# Substitutions in a nanobody against a PadR-family regulator

The target is a bacterial transcription regulator PadR N-terminal domain-containing protein.

Target sequence: MDLLSRTEEIVLLAVYRLDGSAYGVTIRSEVQANTGINLSVGAVYVPLERLTRQGLLQTRAGEPTPERGGRSKRYYQITADGLAALQEVQRLHRAMWSNLPDPLALPEAELA

Starting nanobody, numbered sequentially along the chain: QLQLQESGPGLVKPSETLSLTCTVSGGSISDEYYGWGWIRQPPGKGLEWIGHILPLAGTHYNPSLENRVTISVDTSKNQFSLKLSSVTAADTAVYYCARYDALDEQVTHRGQGTLVTVSS

Backbone model:
Amino acid sequence: MDLLSRTEEIVLLAVYRLDGSAYGVTIRSEVQANTGINLSVGAVYVPLERLTRQGLLQTRAGEPTPERGGRSKRYYQITADGLAALQEVQRLHRAMWSNLPDPLALPEAELA
Amino acid sequence: QLQLQESGPGLVKPSETLSLTCTVSGGSISDEYYGWGWIRQPPGKGLEWIGHILPLAGTHYNPSLENRVTISVDTSKNQFSLKLSSVTAADTAVYYCARYDALDEQVTHRGQGTLVTVSS
């Protein structure tokens, strides 16, 4: 199994953080608010489609509204496999960032 | 300024194919930030989404119509189209072309609408 791409990790985390309110614009806004990165439309949708195909995300329909011409909004939700994938990302991150030599050692200055 | 103009026959016979074109001016149909689609309003009823194309997320159709509907794009003419096959009187409606925001999928602009009547 291939590792998640950086964008897939970030988007999957954004969906997790949004906890039931995740769709295209809220995912983009969540990433921007936490990282300062402004994702393009493609950078949002390509990972979403890949993550859904992999079973790490699933979709549900919201209520139809006149603002969407009678269309339901499509929300993304993390699956149990998606949560497990994030836990593995977290484990790998800890493993590779642990015990780094200077200048990337995690000093107390990170807390200031 | 963005303008959307529907064109096509206003009268279609039962069992035939309803065919409409939307001509876009004042904007590019290839812009990744927008999708393009069709909405209709049958007499005395609410708006019904037919479908739309998102350039980077593909084509999406109303499940109730997906067996009969095709939406296509002609980037060289800056146009998109609707074909709805095997029409009945229930397909009589005002048909609107629309531009959608790609990320929130809300309508940002809508054409004036064109009445299509399905009648013998």

All structures here are generated by a model, and effects on binding are predicted from them rather than measured.

## Design 1: Y33R, A57Y and L103W

Combining Y33R in CDR1, A57Y in CDR2 and L103W in CDR3 makes the nanobody less likely to bind, by the model. Originally, binder Tyr33 rests on target Val41 and binder Ala57 on target Tyr45. Binder Leu103 nestles among target Gly24, Val25, Arg28, Val41, Val44 and Tyr45, with a backbone hydrogen bond to Val25. The variant cannot be placed reliably. Tryptophan may be too large for that niche, but the three effects are inseparable. The start remains the running best.

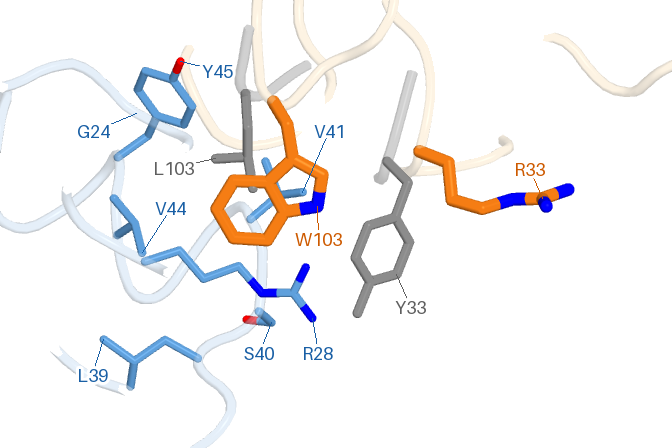
L103W and Y33R are shown with old side chains gray, new ones orange and target residues, including Arg28, Val41 and Tyr45, blue. Dashes in these pictures mark polar contacts in a single prediction; the text follows the consensus of the predictions, so the two can differ.

## Design 2: L56Y and L103F

With L56Y in CDR2 and L103F, predicted binding is less likely than for the start. Binder Leu56 originally lies against target Val41 and Gly42, and the variant has no dependable pose. Both substitutions replace a branched side chain with a larger, flat ring, so either may fit poorly.

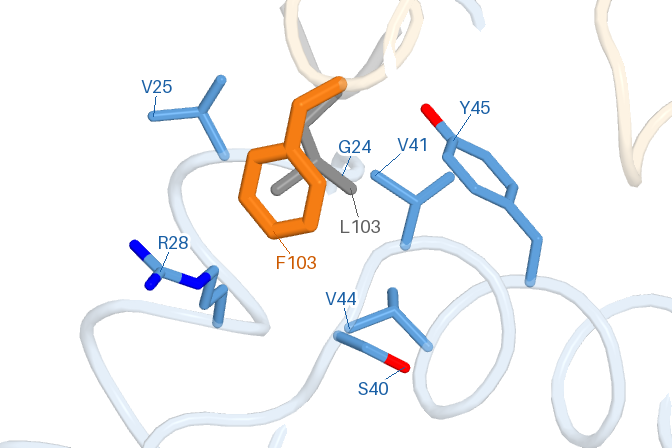
L103F appears among target Val25, Arg28, Val41, Val44 and Tyr45.

## Design 3: E32I

E32I alone, in CDR1, lowers the modelled likelihood of binding. Binder Glu32 contacts target Val41, a seemingly suitable neighbor for isoleucine, yet the model finds no convincing arrangement for the variant. The contacts do not explain the result.

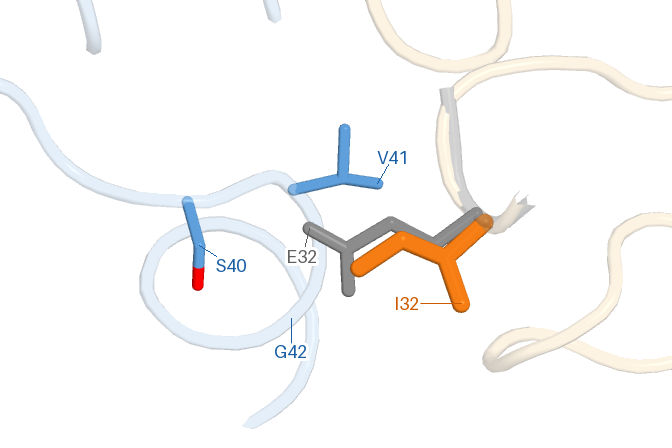
E32I is shown near target Ser40, Val41 and Gly42, with the variant laid onto the earlier design's pose.

## Design 4: Y33E and Y100E

Pairing Y33E with Y100E in CDR3 gives a nanobody that the model finds more likely to bind. Binder Glu33 only grazes target Arg28 and Val41, giving up the tyrosine's packing, while binder position 100 shifts its faint contact from target Arg68 to Arg71. Binder His60 gains a hydrogen bond to target Glu49, and binder His52 loses packing against target Arg71.

Both new carboxylates lie near arginines, so charge attraction is a plausible cause, though neither can be credited alone. This design becomes the running best.

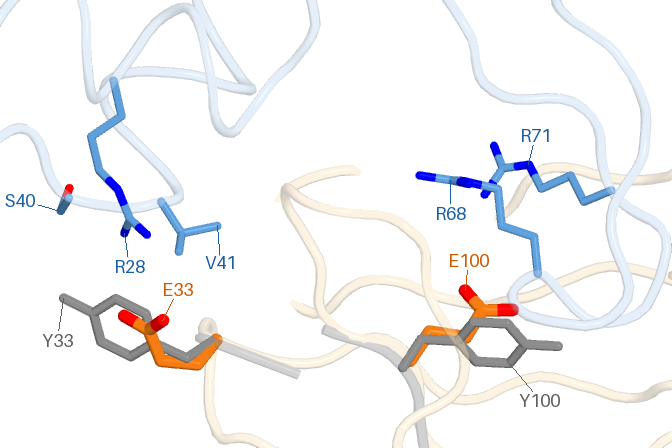
Y33E and Y100E are drawn with target Arg28, Val41, Arg68 and Arg71.

## Design 5: Q106D

Adding Q106D in CDR3 raises the predicted likelihood of binding. Binder Gln106 lies against target Glu67 and Arg68, whereas aspartate forms a salt bridge with Arg68. Binder Glu105 gains a backbone hydrogen bond to target Arg71. Meanwhile, binder framework residues Ile39 and Leu47 leave target Gly69, and binder His60 loses its bond to target Glu49. The new charge pair may help offset these losses. Q106D is carried forward in the new running best.

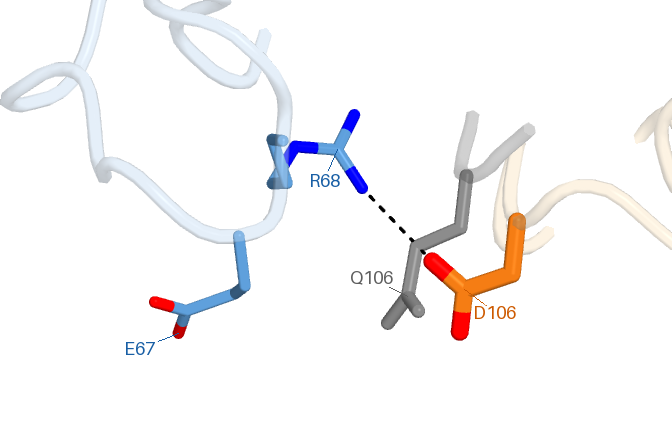
Q106D sits beside target Glu67 and Arg68.

## Design 6: L103T and D104Y

L103T and D104Y, neighbors in CDR3, together leave the nanobody far less likely to bind, by the model. In the running best, binder Leu103 fills its largely nonpolar niche and binder Asp104 touches target Val25. No reliable pose emerges for the variant. Smaller, polar threonine may underfill the niche, although the bulky tyrosine could also be responsible.

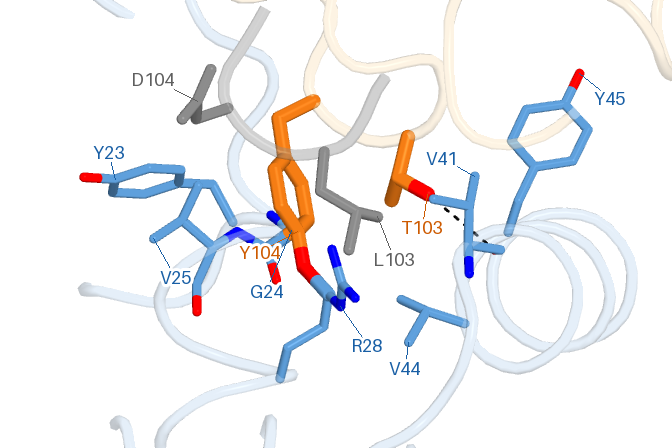
L103T and D104Y are shown with target Tyr23, Gly24, Val25, Val41 and Val44.

## Design 7: D106M

After D106M, the model rates binding about as likely as before. Binder Met106 replaces the salt bridge to target Arg68 with packing along Glu67 and Arg68. The framework contacts with target Gly69 return, while binder His52 and Glu100 lose the hydrogen bond and salt bridge they make to target Arg71 in design 5. Packing apparently can compensate for lost polar contacts here. The running best keeps Asp106.

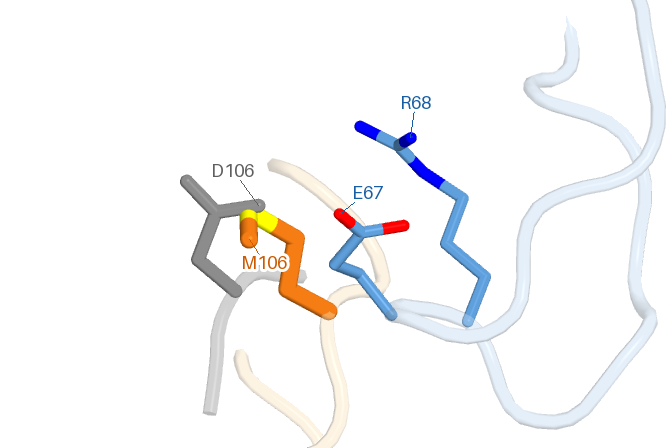
D106M is drawn next to target Glu67 and Arg68.

## Design 8: A102Y

The CDR3 substitution A102Y makes predicted binding less likely. Binder Ala102 hydrogen-bonds through its backbone to target Tyr45, whereas tyrosine leans on target Val41 and Tyr45. Binder Asp104 gains a salt bridge to target Lys73, but binder Glu105 loses one to target Arg71. The ring may shift the loop at a cost that its added packing cannot repay.

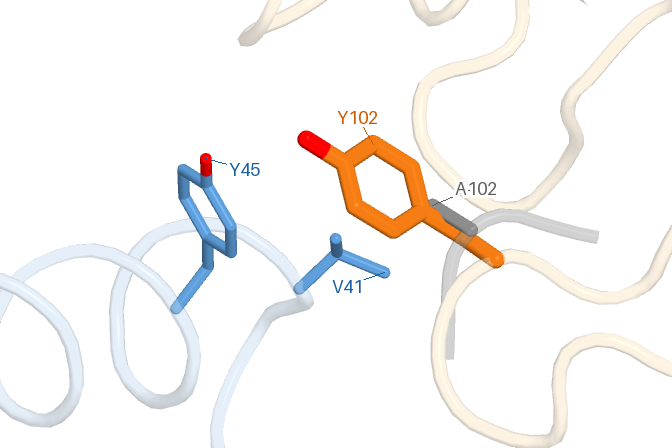
A102Y appears with target Val41 and Tyr45.

## Design 9: L56F

A nanobody carrying L56F is less likely to bind, according to the model. Binder Leu56 only skims the target in the running best, while phenylalanine presses against target Val41, Gly42, Tyr45 and Val46. Binder Glu33 gains a salt bridge to target Arg28, but binder Leu103 loses its backbone bond to target Val25, and binder His60 leaves target Arg74. The larger side chain may disturb the wider fit even as it adds local contact.

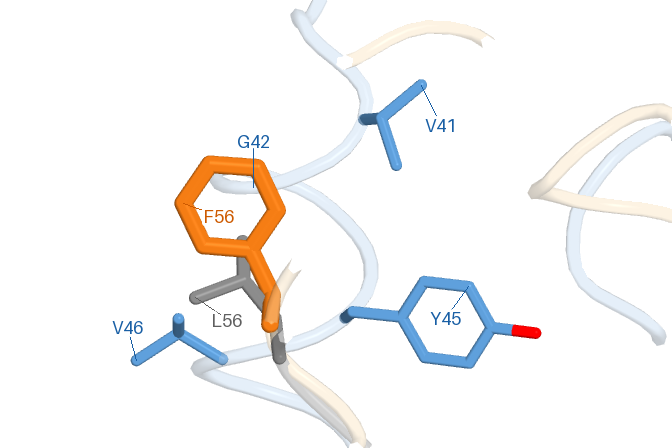
L56F is shown against target Val41, Gly42, Tyr45 and Val46.

## Design 10: L54Y and E100Q

When L54Y in CDR2 accompanies E100Q, the modelled likelihood of binding falls sharply. Binder Leu54 rests on target Tyr45, but tyrosine finds no lasting contact. Neutral glutamine reduces the salt bridge between binder Glu100 and target Arg71 to a glancing touch. Either the lost nonpolar contact or the lost charge could account for the drop.

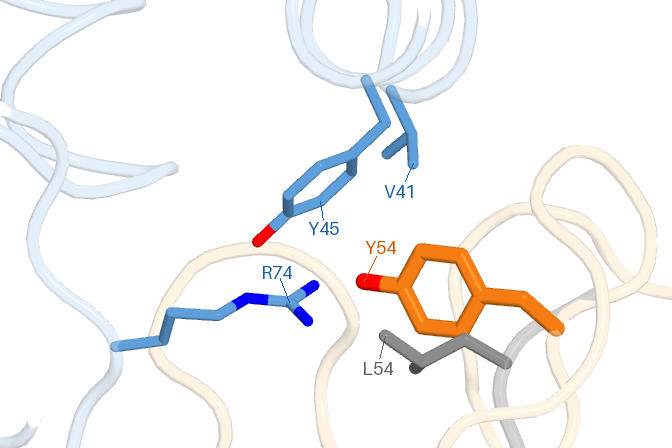
L54Y is drawn with target Val41, Tyr45 and Arg74.

## Design 11: E33D and L56I

E33D with L56I is predicted to make binding less likely. Binder Glu33 brushes target Arg28 and Val41, but the shorter aspartate reaches only Val41. Binder Ile56 sits more firmly on target Gly42 and Tyr45 than leucine does, while binder His60 and Leu103 lose the same contacts as in design 9. Reach or branching may matter even when the chemistry is conserved.

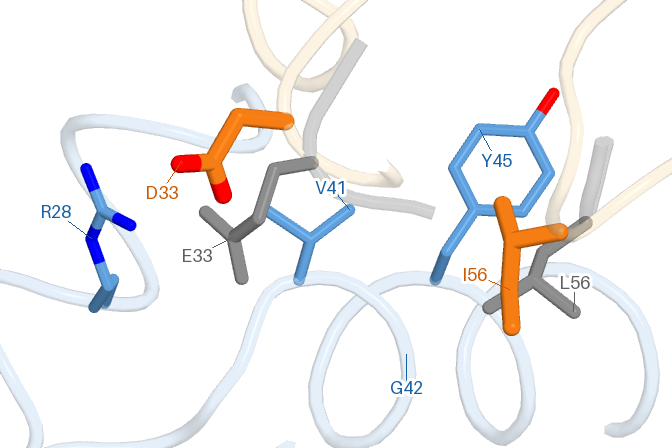
L56I and E33D appear near target Arg28, Val41, Gly42 and Tyr45.

## Design 12: E32I, L56K and E100K

With E32I, L56K and E100K, the model judges the nanobody far less likely to bind. In the running best, binder Glu32 hydrogen-bonds to the backbone of target Gly42, binder Leu56 makes light contact, and binder Glu100 pairs with target Arg71. The variant has no trustworthy pose. Repulsion between binder Lys100 and that arginine is a plausible contributor. Design 5 remains the running best.

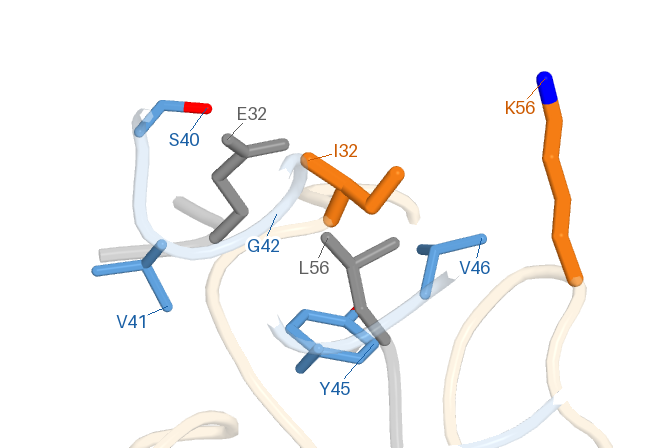
E32I and L56K are shown beside target Val41, Gly42 and Tyr45.

## Design 13: E32I, H52D and A57R

With E32I and the CDR2 substitutions H52D and A57R, the model judges the nanobody more likely to bind. Binder Asp52 replaces histidine's hydrogen bond to target Arg71 with a salt bridge. Binder Arg57 keeps alanine's contact with target Tyr45, despite approaching the like charge of target Arg74. Binder Ile32 gives up the bond to target Gly42 and only grazes Val41. Elsewhere, binder Glu33 pairs with target Arg28, while binder Ala102 and Leu103 lose backbone bonds to target Tyr45 and Val25, respectively.

The new salt bridges may drive the gain, but no variant isolates H52D or A57R, and E32I alone is unfavorable in design 3. All three substitutions pass into the new running best.

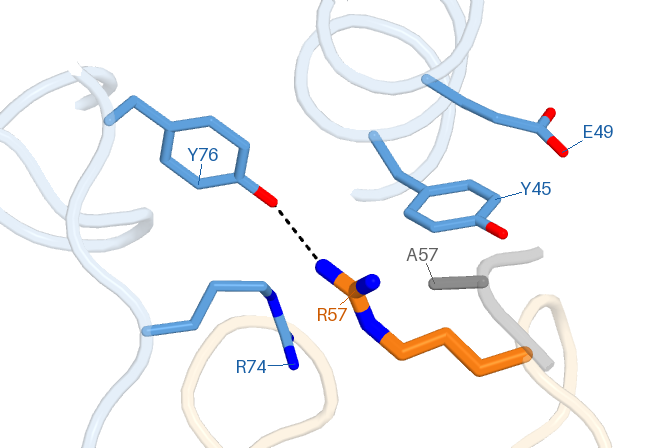
A57R is drawn among target Tyr45, Glu49, Arg74 and Tyr76.

## Design 14: D101F

D101F in CDR3 makes binding far less likely, by the model. Binder Asp101 has only marginal contact with target Val25, and phenylalanine holds no stable contact. Nearby, binder Leu103 and Asp104 lose hydrogen bonds to target Arg74 and Gly24, respectively, although binder Glu105 gains a salt bridge to target Arg71. The aspartate may help shape the loop, since its direct contact cannot explain so large an effect.

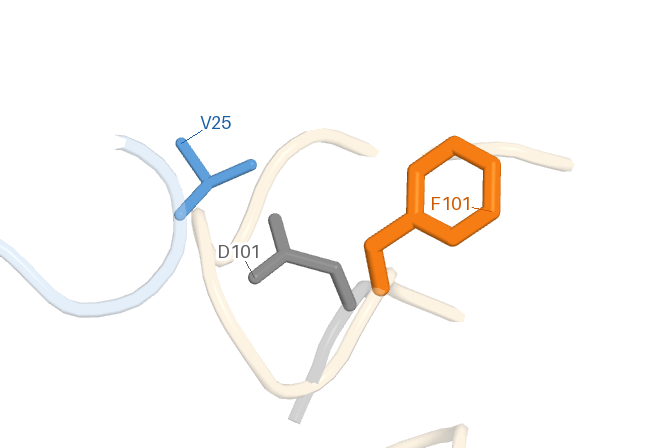
D101F is shown near target Val25.

## Design 15: E33D and L56I

Applied to design 13, E33D and L56I again reduce the predicted likelihood of binding. Binder Asp33 lacks glutamate's salt bridge to target Arg28 and scarcely reaches Val41. Binder Ile56 keeps leucine's contact with target Tyr45 but loses Val41. As in design 11, shorter reach or altered branching could be responsible.

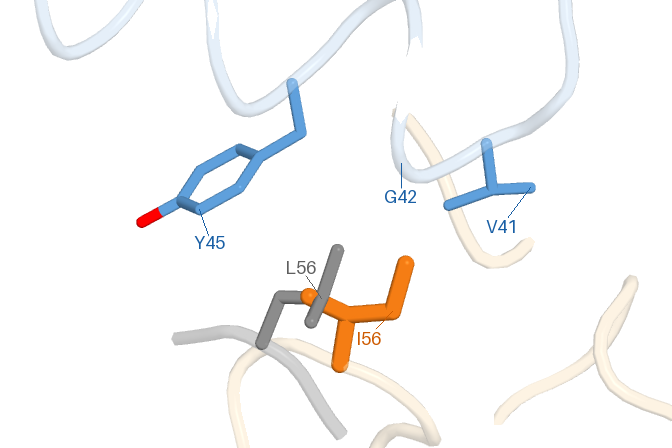
L56I appears beside target Val41, Gly42 and Tyr45.

## Design 16: D104L

D104L leaves the modelled likelihood of binding essentially unchanged. Binder Asp104 lies against target Tyr23 and Gly24 and hydrogen-bonds to the backbone of Gly24 and Val25. Leucine instead rests on Val25, and its backbone bonds to target Lys73 in place of Arg68. Binder His60 gains a hydrogen bond to target Arg74, while binder Glu33 loses its salt bridge. These exchanges seem to balance, and the running best keeps Asp104.

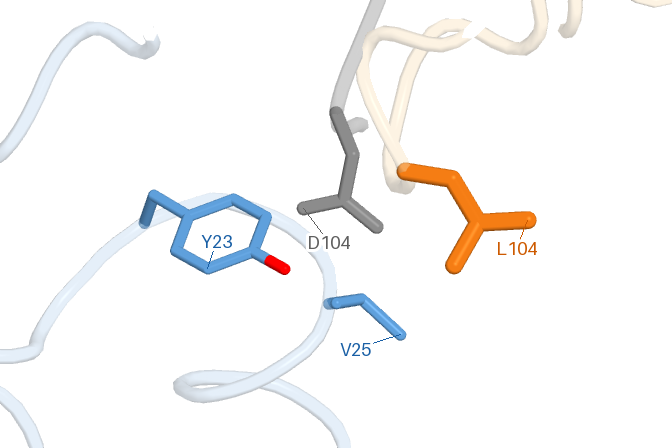
D104L is shown with target Tyr23 and Val25, with the old binder laid onto the new pose.

## The resulting nanobody

Design 13 is the best overall, carrying E32I, Y33E, H52D, A57R, Y100E and Q106D. By the model, it is far more likely to bind than the start, though confidence in its interface is moderate.

Its sequence: QLQLQESGPGLVKPSETLSLTCTVSGGSISDIEYGWGWIRQPPGKGLEWIGDILPLRGTHYNPSLENRVTISVDTSKNQFSLKLSSVTAADTAVYYCAREDALDEDVTHRGQGTLVTVSS

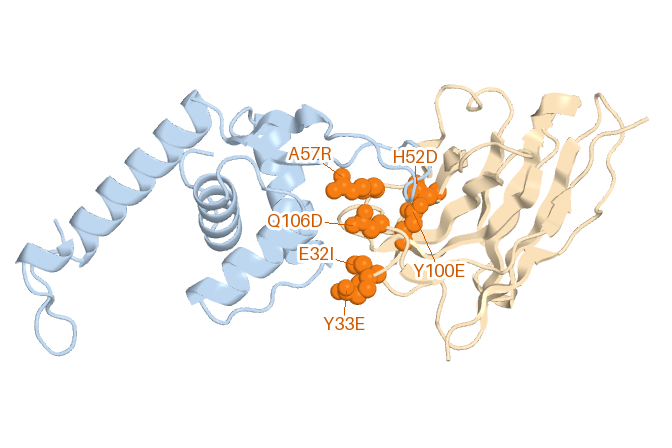
The whole final complex shows the target in pale blue, the binder in pale orange and side chains that differ from the start as orange spheres.

## What this target wants from a binder

The predictions favor acidic side chains facing the target's basic residues. Binder Glu33 pairs with target Arg28, binder Asp52 and Glu100 with target Arg71, binder Glu105 with target Arg74, and binder Asp106 with target Arg68 and Lys73. Charge is not required everywhere, since methionine at binder position 106 and leucine at 104 each fare about as well as aspartate.

For the target's nonpolar patch around Val41, Val44 and Tyr45, the predictions favor modest aliphatic side chains: binder Leu56, Ala102 and Leu103. Binder Trp49, never varied, adds a backbone bond to target Gly69.

The predictions disfavor aromatic rings at binder positions 56, 101 and 102, each tested alone. Less directly, combined substitutions argue against replacing binder Leu103, shortening Glu33, or removing the negative charge of Glu100.